Researcher: The target is the bacterial ethyl tert-butyl ether degradation protein EthD, or possibly one domain of it.

Target sequence: MVKISILYPNSKGSRFDLSYYSQTHMPMAIDLLGTHTGFKGVSVEHGLGGATPGTEATYVAMCHYHFDAVESFMAAFTPHAAILQNDMQNYTDIEPVIQVNEVLISR

Starting minibinder sequence: NEEEKEMEKEFFETYDRVATKVHLIVKKEAEELLRSGIISKREATMIMIILFFVQLALFRILHRLLQRYLEARRQQ

Here is the predicted structure of the unmutated complex.
Amino acid sequence: MVKISILYPNSKGSRFDLSYYSQTHMPMAIDLLGTHTGFKGVSVEHGLGGATPGTEATYVAMCHYHFDAVESFMAAFTPHAAILQNDMQNYTDIEPVIQVNEVLISR
Amino acid sequence: NEEEKEMEKEFFETYDRVATKVHLIVKKEAEELLRSGIISKREATMIMIILFFVQLALFRILHRLLQRYLEARRQQ
Repeated sequence: MVKISILYPNSKGSRFDLSYYSQTHMPMAIDLLGTHTGFKGVSVEHGLGGATPGTEATYVAMCHYHFDAVESFMAAFTPHAAILQNDMQNYTDIEPVIQVNEVLISR
Repeated sequence: NEEEKEMEKEFFETYDRVATKVHLIVKKEAEELLRSGIISKREATMIMIILFFVQLALFRILHRLLQRYLEARRQQ
């Protein structure tokens, strides 16, 4: 089980359209990727704050794709990679941090 | 403009089609190496992760080059 994390760092002066991201971009991405049998789910999050009082969330938004293997994610994503990457300009000017994770515990 | 939007769309579709073919080739070769015992499962997974990040970087470079080409066309 792997999780592909796409994290948008919270930075001063950056633009992130949560409405477009949650209502247009992510639904499109889920529809495109969700047809692969290795797709297990996704979470889409809005950062609410940091742990220390008065601190903002490190990431303004993020999503986590859950797949059974990296190869399955690649197979689902690669046919749509350019289209999905280009759609980012419609909701953000932030360069995302992308990380591939092994899931050790899930409940 | 509309012509530039169409050129970008064709670029995106072509890129994804070619990237998909490259992905399938690399996957097939990694699976053969794994089956032959030349690489471990961990190494096969790392190859796919490397390919994923290489393809992300390559798209960014090629798209930037396309944008420079379109800008140059406008100045003629």

Modeller: Structures and outcomes alike are computed rather than measured, so every judgement of binding rests on a predicted interface.

Researcher: The first trial changes the binder's leucine 51 to phenylalanine and phenylalanine 53 to leucine, both in helix 2. Leu51 rests on the target's Met74, and Phe53 on its Ile98. What happens?

Modeller: The pair is predicted to bind more weakly than the starting design, which remains the running best. Phe51 still meets Met74, but Leu53 has no lasting contact with the target. Leucine may be too short to reach Ile98, though either mutation could be responsible.

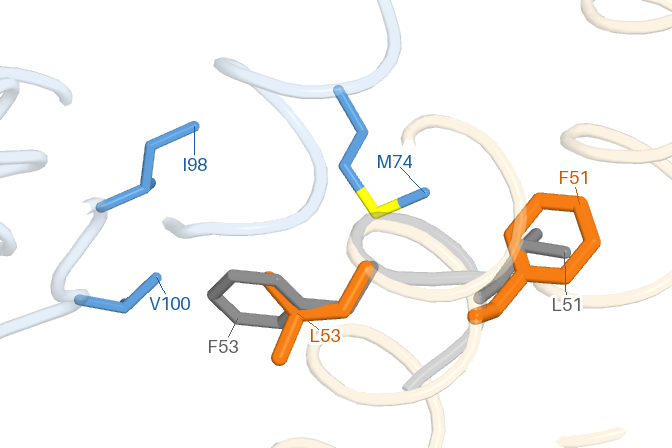
Leucine 51 to phenylalanine and phenylalanine 53 to leucine near target Met74, Ile98 and Val100, with old side chains gray, new ones orange and target residues blue. Each close-up shows one of several predicted models, with close polar atoms joined by dashes; a bond that most other predictions lack is treated as absent in the text.

Researcher: What about aspartate 16 to leucine with leucine 56 to methionine? From binder helix 1, Asp16 lies against the target's Pro79, His80, Ala81 and Ala82, hydrogen bonding to the backbone of both alanines. Leu56, in helix 2, touches target Phe77 and Gln85.

Modeller: This scores far below the running best. The binder can no longer be placed reliably on the target. Leucine cannot make the aspartate's side-chain hydrogen bonds, a plausible cause, but the methionine's share is unknown.

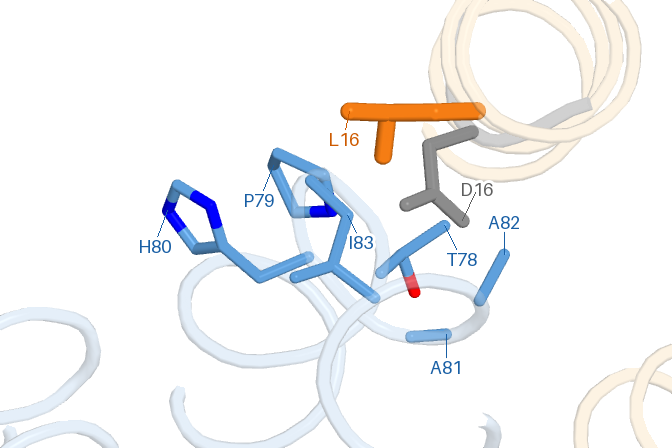
Aspartate 16 to leucine, overlaid on the earlier design's pose, beside target residues Thr78 through Ile83.

Researcher: And aspartate 16 to tryptophan alone, replacing those same backbone bonds with a large ring?

Modeller: It is predicted to bind far worse, again with no dependable docking position, and here one mutation suffices. The target's Ala81 and Ala82 begin a helix, where backbone NH groups typically lack partners. A small carboxylate probably caps that helix end in a way tryptophan cannot.

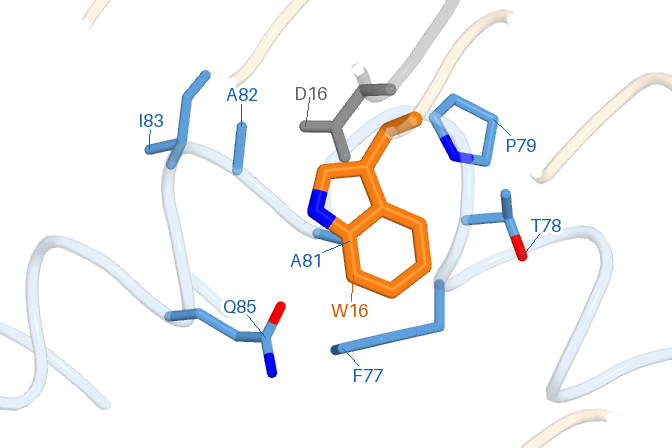
Aspartate 16 to tryptophan, with target residues including Pro79, Ala81, Ala82 and Ile83.

Researcher: Next is glutamate 8 to methionine, in binder helix 1. Glu8 makes no consistent contact with the target.

Modeller: The variant scores above the starting design and becomes the running best, so Met8 is carried forward. Methionine makes no consistent contact either, leaving the gain unexplained by the interface. An effect on the binder's own helix is only a guess.

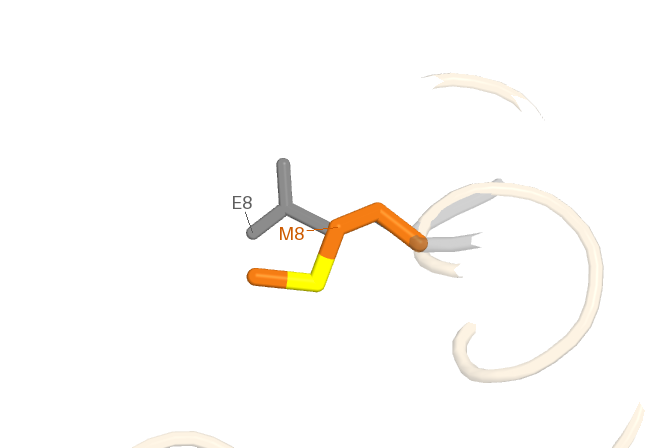
Glutamate 8 to methionine, with no target residue near enough to show.

Researcher: Further along that helix, Ala19 only grazes the target's Thr78. How does alanine 19 to valine fare?

Modeller: Predicted binding is weaker, and alanine stays. Val19 does settle against Thr78, but the binder's Asp16 loses its packing on target Ala81, and its Met48 comes off target Met74. The branched side chain may wedge the surfaces apart, costing more than it adds.

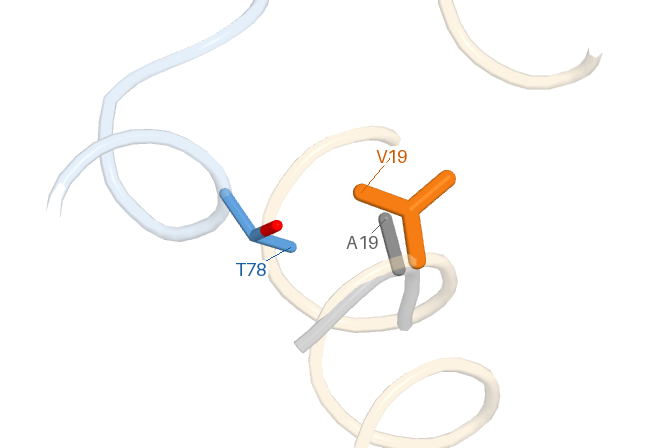
Alanine 19 to valine beside target Thr78.

Researcher: What does histidine 23 to phenylalanine do? In the running best, this helix 1 histidine sits on the target's Met74 and Ala75.

Modeller: That design is predicted to bind more tightly and takes over as the running best. Phe23 covers the same residues, and a nonpolar ring likely suits methionine and alanine better than a polar one. Elsewhere, the binder's Gln55 gains packing and a hydrogen bond with target Thr78. Binder Met48 trades target Met74 for Val70, and binder Phe53 loses target Val100.

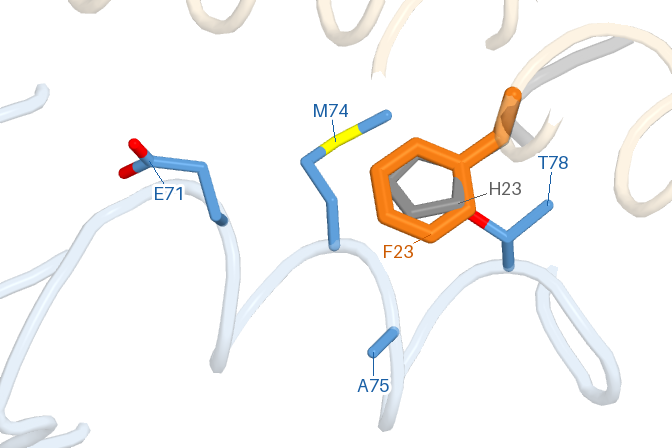
Histidine 23 to phenylalanine among target Glu71, Met74, Ala75 and Thr78.

Researcher: Now glutamate 13 to aspartate, at a helix 1 position with no regular target partner.

Modeller: It scores about level with the running best and is not kept. Asp13 also stays clear of the target, although the binder's Phe53 regains target Val100. Keeping the charge while shortening a side chain outside the interface seems to matter little.

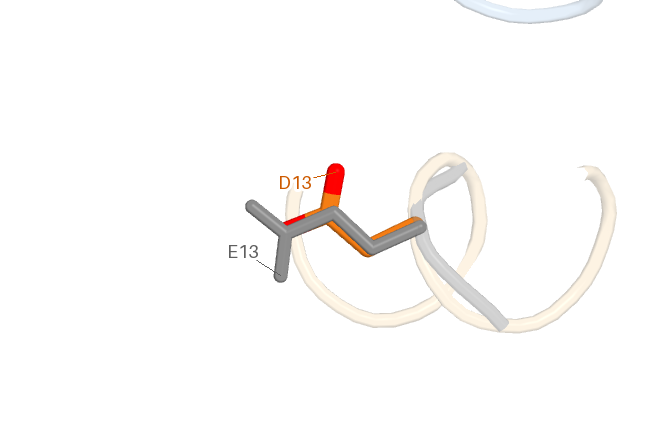
Glutamate 13 to aspartate, with no target residue within drawing range.

Researcher: Suppose aspartate 16 to tryptophan comes together with threonine 45 to tyrosine. Asp16 still bonds to the target's backbone, while Thr45, in binder helix 2, touches target Val70.

Modeller: The combination falls far below the running best, and the prediction gives no trustworthy arrangement of the two proteins. Trp16 had that effect alone, so this says little about Tyr45, except that it offers no rescue.

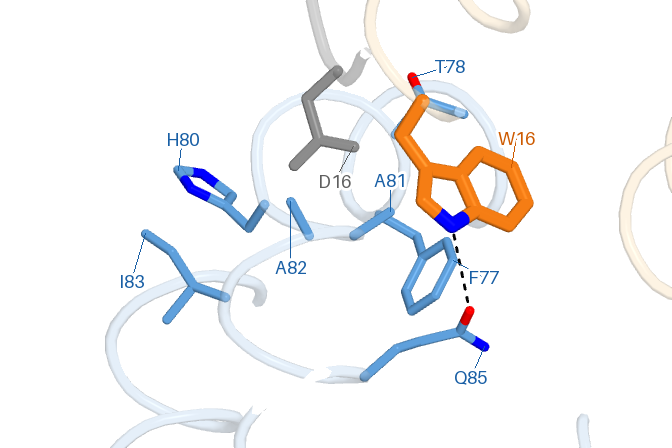
Aspartate 16 to tryptophan near target residues including His80, Ala81, Ala82 and Ile83.

Researcher: Another trial pairs isoleucine 49 to tyrosine with leucine 56 to serine, both in binder helix 2. Ile49 contacts the target's Val70 and Val100, and Leu56 its Phe77 and Gln85.

Modeller: Together they are predicted to bind much more weakly. Tyr49 keeps only Val100, while Ser56 leaves Phe77 and just brushes Gln85. The binder's Met48 also loses target Val70, its Phe52 loses Val100, and its Gln55 loses the bond to Thr78. Serine may leave a hollow while tyrosine crowds its neighbours, but their effects cannot be separated.

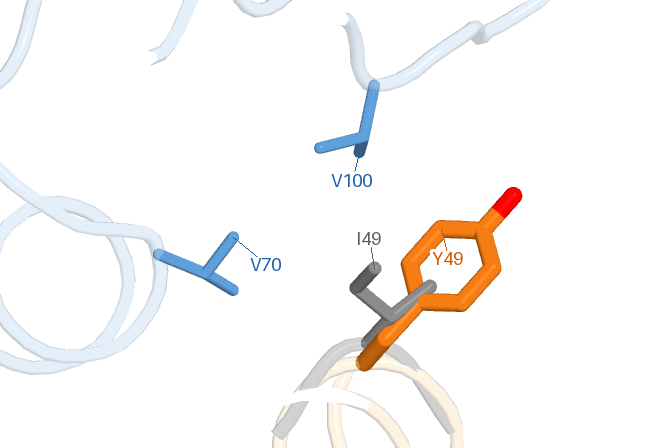
Isoleucine 49 to tyrosine beside target Val70 and Val100.

Researcher: What about glutamine 55 to tyrosine? That helix 2 glutamine lies against the target's Thr78 and hydrogen bonds to it.

Modeller: This one scores far below the running best. Tyr55 still touches Thr78, but without the hydrogen bond, and binder Met48 slips off target Val70. The lost bond may contribute, though a bulky, rigid ring could also simply fit badly where a flexible side chain sat.

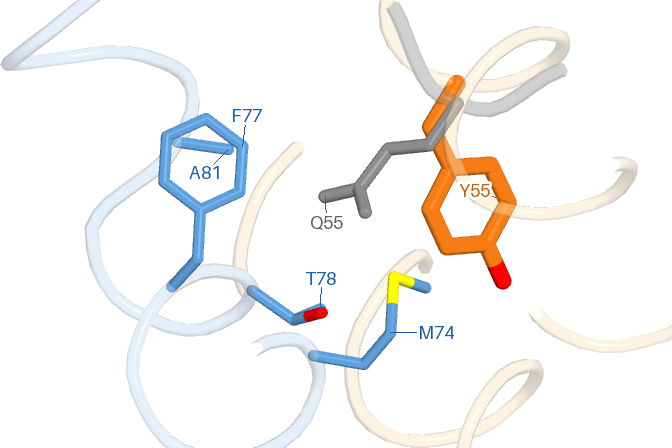
Glutamine 55 to tyrosine among target Met74, Phe77, Thr78 and Ala81.

Researcher: And leucine 51 to lysine, at the binder position resting on target Met74?

Modeller: It is predicted to bind worse, so leucine remains. Lys51 still reaches Met74. The binder's Phe53 picks up target Val100 and its Leu56 gains a backbone hydrogen bond with Gln85, while its Met48 loses Val70. A charged side chain is probably a poorer cover for methionine, even when the contact survives.

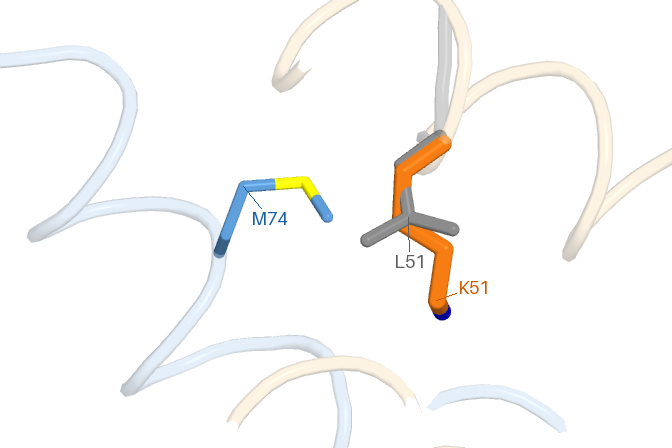
Leucine 51 to lysine beside target Met74.

Researcher: Consider alanine 19 to valine with phenylalanine 52 to histidine. Ala19 skims the target's Thr78. Phe52, in binder helix 2, nestles among target Phe73, Met74, Phe77, Ile98 and Val100.

Modeller: The score drops far below the running best, and the binder's placement becomes uncertain. Val19 alone was a milder setback on an earlier design, which casts suspicion on His52 without isolating it. A smaller, polar ring would be a poor match for such a hydrophobic pocket.

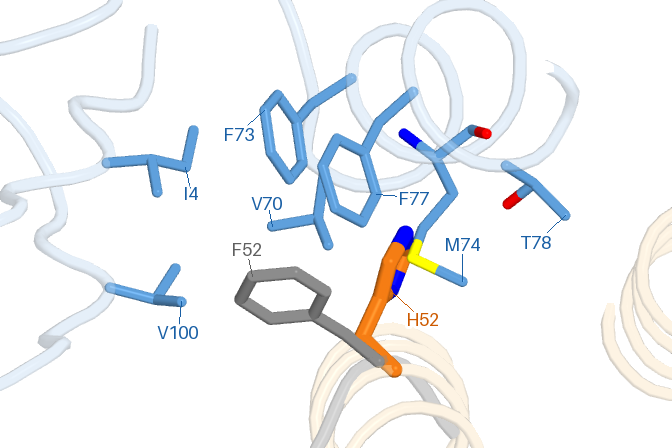
Phenylalanine 52 to histidine, superimposed on the earlier design's pose, among target residues including Phe73, Met74, Phe77 and Val100.

Researcher: How about phenylalanine 12 to leucine plus methionine 48 to leucine? Phe12, in binder helix 1, touches the target's Ala82 and Asn86. Met48, in helix 2, touches its Val70 and Glu71.

Modeller: This pair is predicted to bind better, and both leucines join Met8 and Phe23 in the running best. Leu12 keeps the same partners, while Leu48 holds Glu71 and exchanges Val70 for Met74. The binder's Tyr15 now meets target Ala82, its Asp16 adds a bond to the Ile83 backbone, and its Phe53 reaches Val100. Binder Gln55 lets go of Thr78, so that bond appears dispensable. The compact leucines may let the helices seat more closely, but neither can be credited alone.

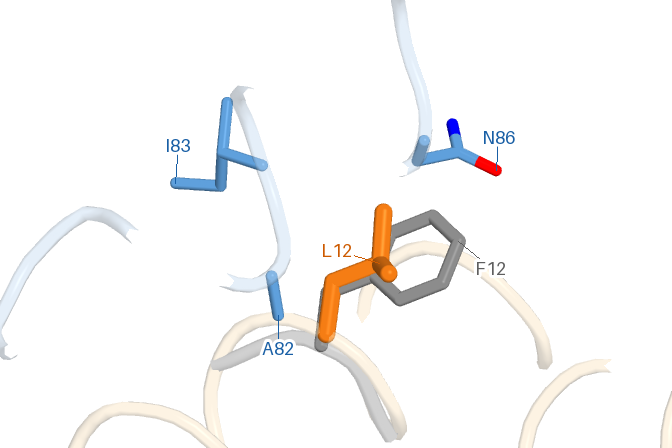
Phenylalanine 12 to leucine beside target Ala82, Ile83 and Asn86.

Researcher: Next comes isoleucine 49 to threonine, where the binder's isoleucine spans target Val70 and Val100.

Modeller: Predicted binding is essentially unchanged, and Ile49 stays. Thr49 retains Val100 and gives up Val70. Threonine branches much as isoleucine does, which may preserve enough of the fit, and this Val70 contact seems to count for little.

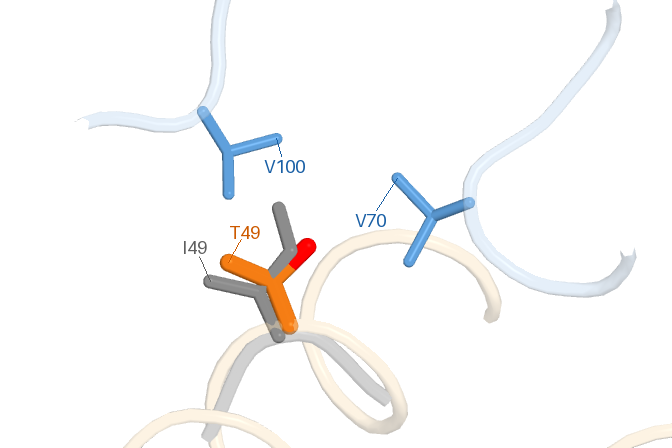
Isoleucine 49 to threonine near target Val70 and Val100.

Researcher: What about leucine 12 to tryptophan with aspartate 16 to isoleucine? Binder Leu12 touches the target's Ala82 and Asn86. Asp16 lies along target Pro79 to Ala82 and bonds to the backbone of Ala81, Ala82 and Ile83.

Modeller: The variant is predicted to bind far more weakly. Trp12 keeps only Ala82. Ile16 touches Pro79, Ala81 and Ala82, but the backbone bonds are gone. The binder's Tyr15 also loses Ala82, and its His63 loses a hydrogen bond to target Asn86. As with the other replacements of Asp16, this suggests packing cannot substitute for the cap, although Trp12 may add to the damage.

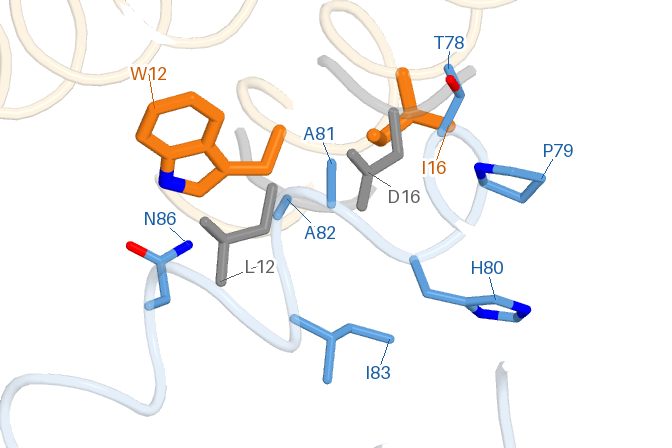
Aspartate 16 to isoleucine and leucine 12 to tryptophan, with target Thr78 through Ile83 and Asn86.

Researcher: In binder helix 1, Glu31 sits near the target's Glu71, another negative charge. What comes of glutamate 31 to aspartate?

Modeller: It scores about the same as the running best, which stands. The shorter Asp31 withdraws from Glu71, while the binder's Arg60 stops packing against target Glu95. Either the repulsion is mild or the changes offset each other.

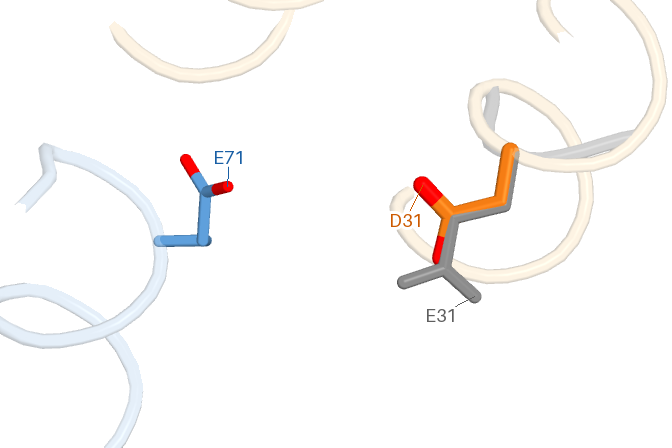
Glutamate 31 to aspartate near target Glu71.

Researcher: Take phenylalanine 53 to arginine with phenylalanine 59 to histidine, both in binder helix 2. Phe53 covers the target's Ile98 and Val100, and Phe59 its Ala82 and Gln85.

Modeller: These are predicted to bind much worse. Arg53 finds no stable partner, whereas His59 keeps both contacts and adds a hydrogen bond to Gln85. Uncovering the hydrophobic strand residues is the likelier cost, echoing the variant with Leu53, though neither trial changes position 53 alone.

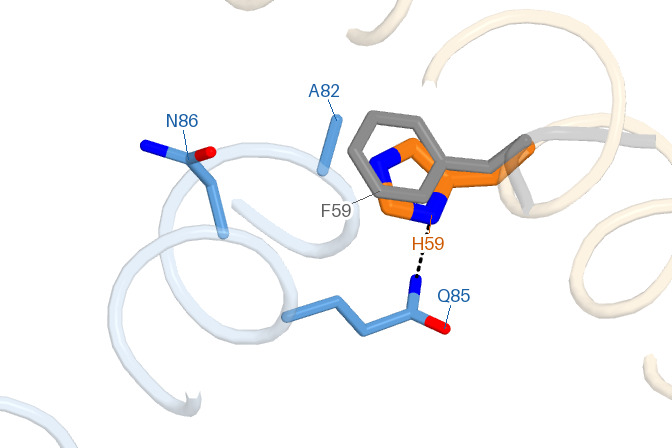
Phenylalanine 59 to histidine among target Ala82, Gln85 and Asn86.

Researcher: And phenylalanine 23 to arginine, replacing the binder ring that lies on target Met74 and Ala75?

Modeller: Arginine scores far below the running best. It abandons both residues for target Thr78. The binder's Tyr15 loses Ala82, and its Asp16 loses Pro79 and His80. New hydrogen bonds from binder Thr45 to target Glu71 and binder Gln67 to target Gln89 do not compensate. Phenylalanine outscores both histidine and arginine here, suggesting this patch prefers a nonpolar partner.

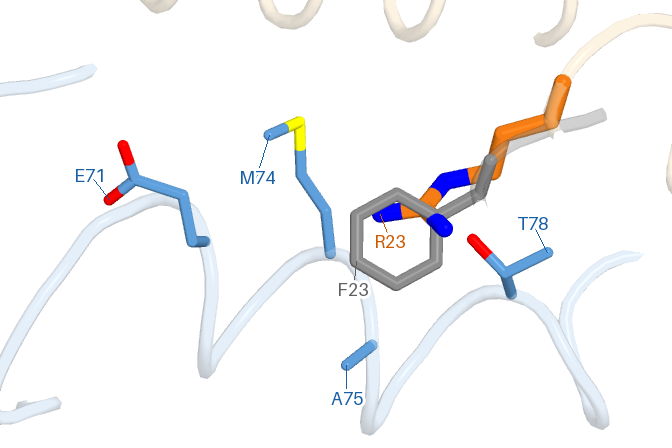
Phenylalanine 23 to arginine among target Glu71, Met74, Ala75 and Thr78.

Researcher: Which design comes out best overall?

Modeller: The one carrying glutamate 8 to methionine, phenylalanine 12 to leucine, histidine 23 to phenylalanine and methionine 48 to leucine. It is predicted to bind far better than the starting design, with a confidently modelled interface.

Final sequence: NEEEKEMMKEFLETYDRVATKVFLIVKKEAEELLRSGIISKREATMILIILFFVQLALFRILHRLLQRYLEARRQQ

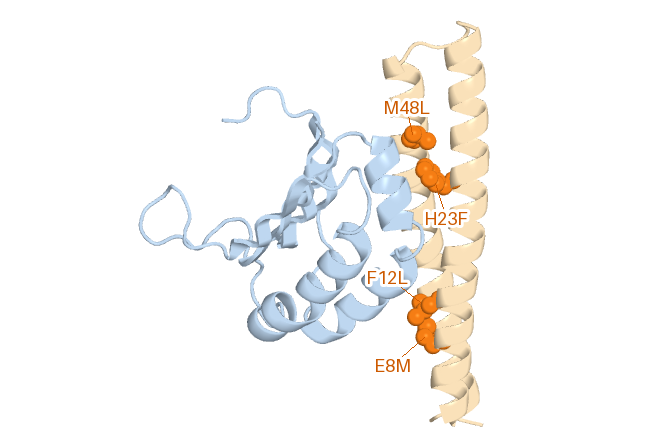
The whole final complex, with the target pale blue, the binder pale orange and side chains that differ from the start as orange spheres.

Researcher: So what does this target want from a binder?

Modeller: The predictions favor a polar anchor beside a hydrophobic core. The binder's Asp16 supplies the anchor, bonding to the target backbone from Ala81 to Ile83, and every variant replacing it scores far lower. Binder Phe52 fills the pocket between target Phe73, Met74, Phe77, Ile98 and Val100, flanked by Phe53 on the strand residues and Leu56 on Phe77, though evidence for these comes from paired mutations. Around target Met74, nonpolar side chains are favored: Phe23, Leu51 and Leu48, the last adopted together with Leu12. Met8 helps for no evident reason.

At the rim, binder Lys27 and Arg60 form modelled salt bridges with target Glu71 and Glu95, but their value is untested. Binder positions 13, 31 and 49 tolerate modestly smaller side chains. The predictions argue against extra bulk at binder positions 19 and 55, positive charge at 23 or 51, and trading the Asp16 hydrogen bonds for hydrophobic contact.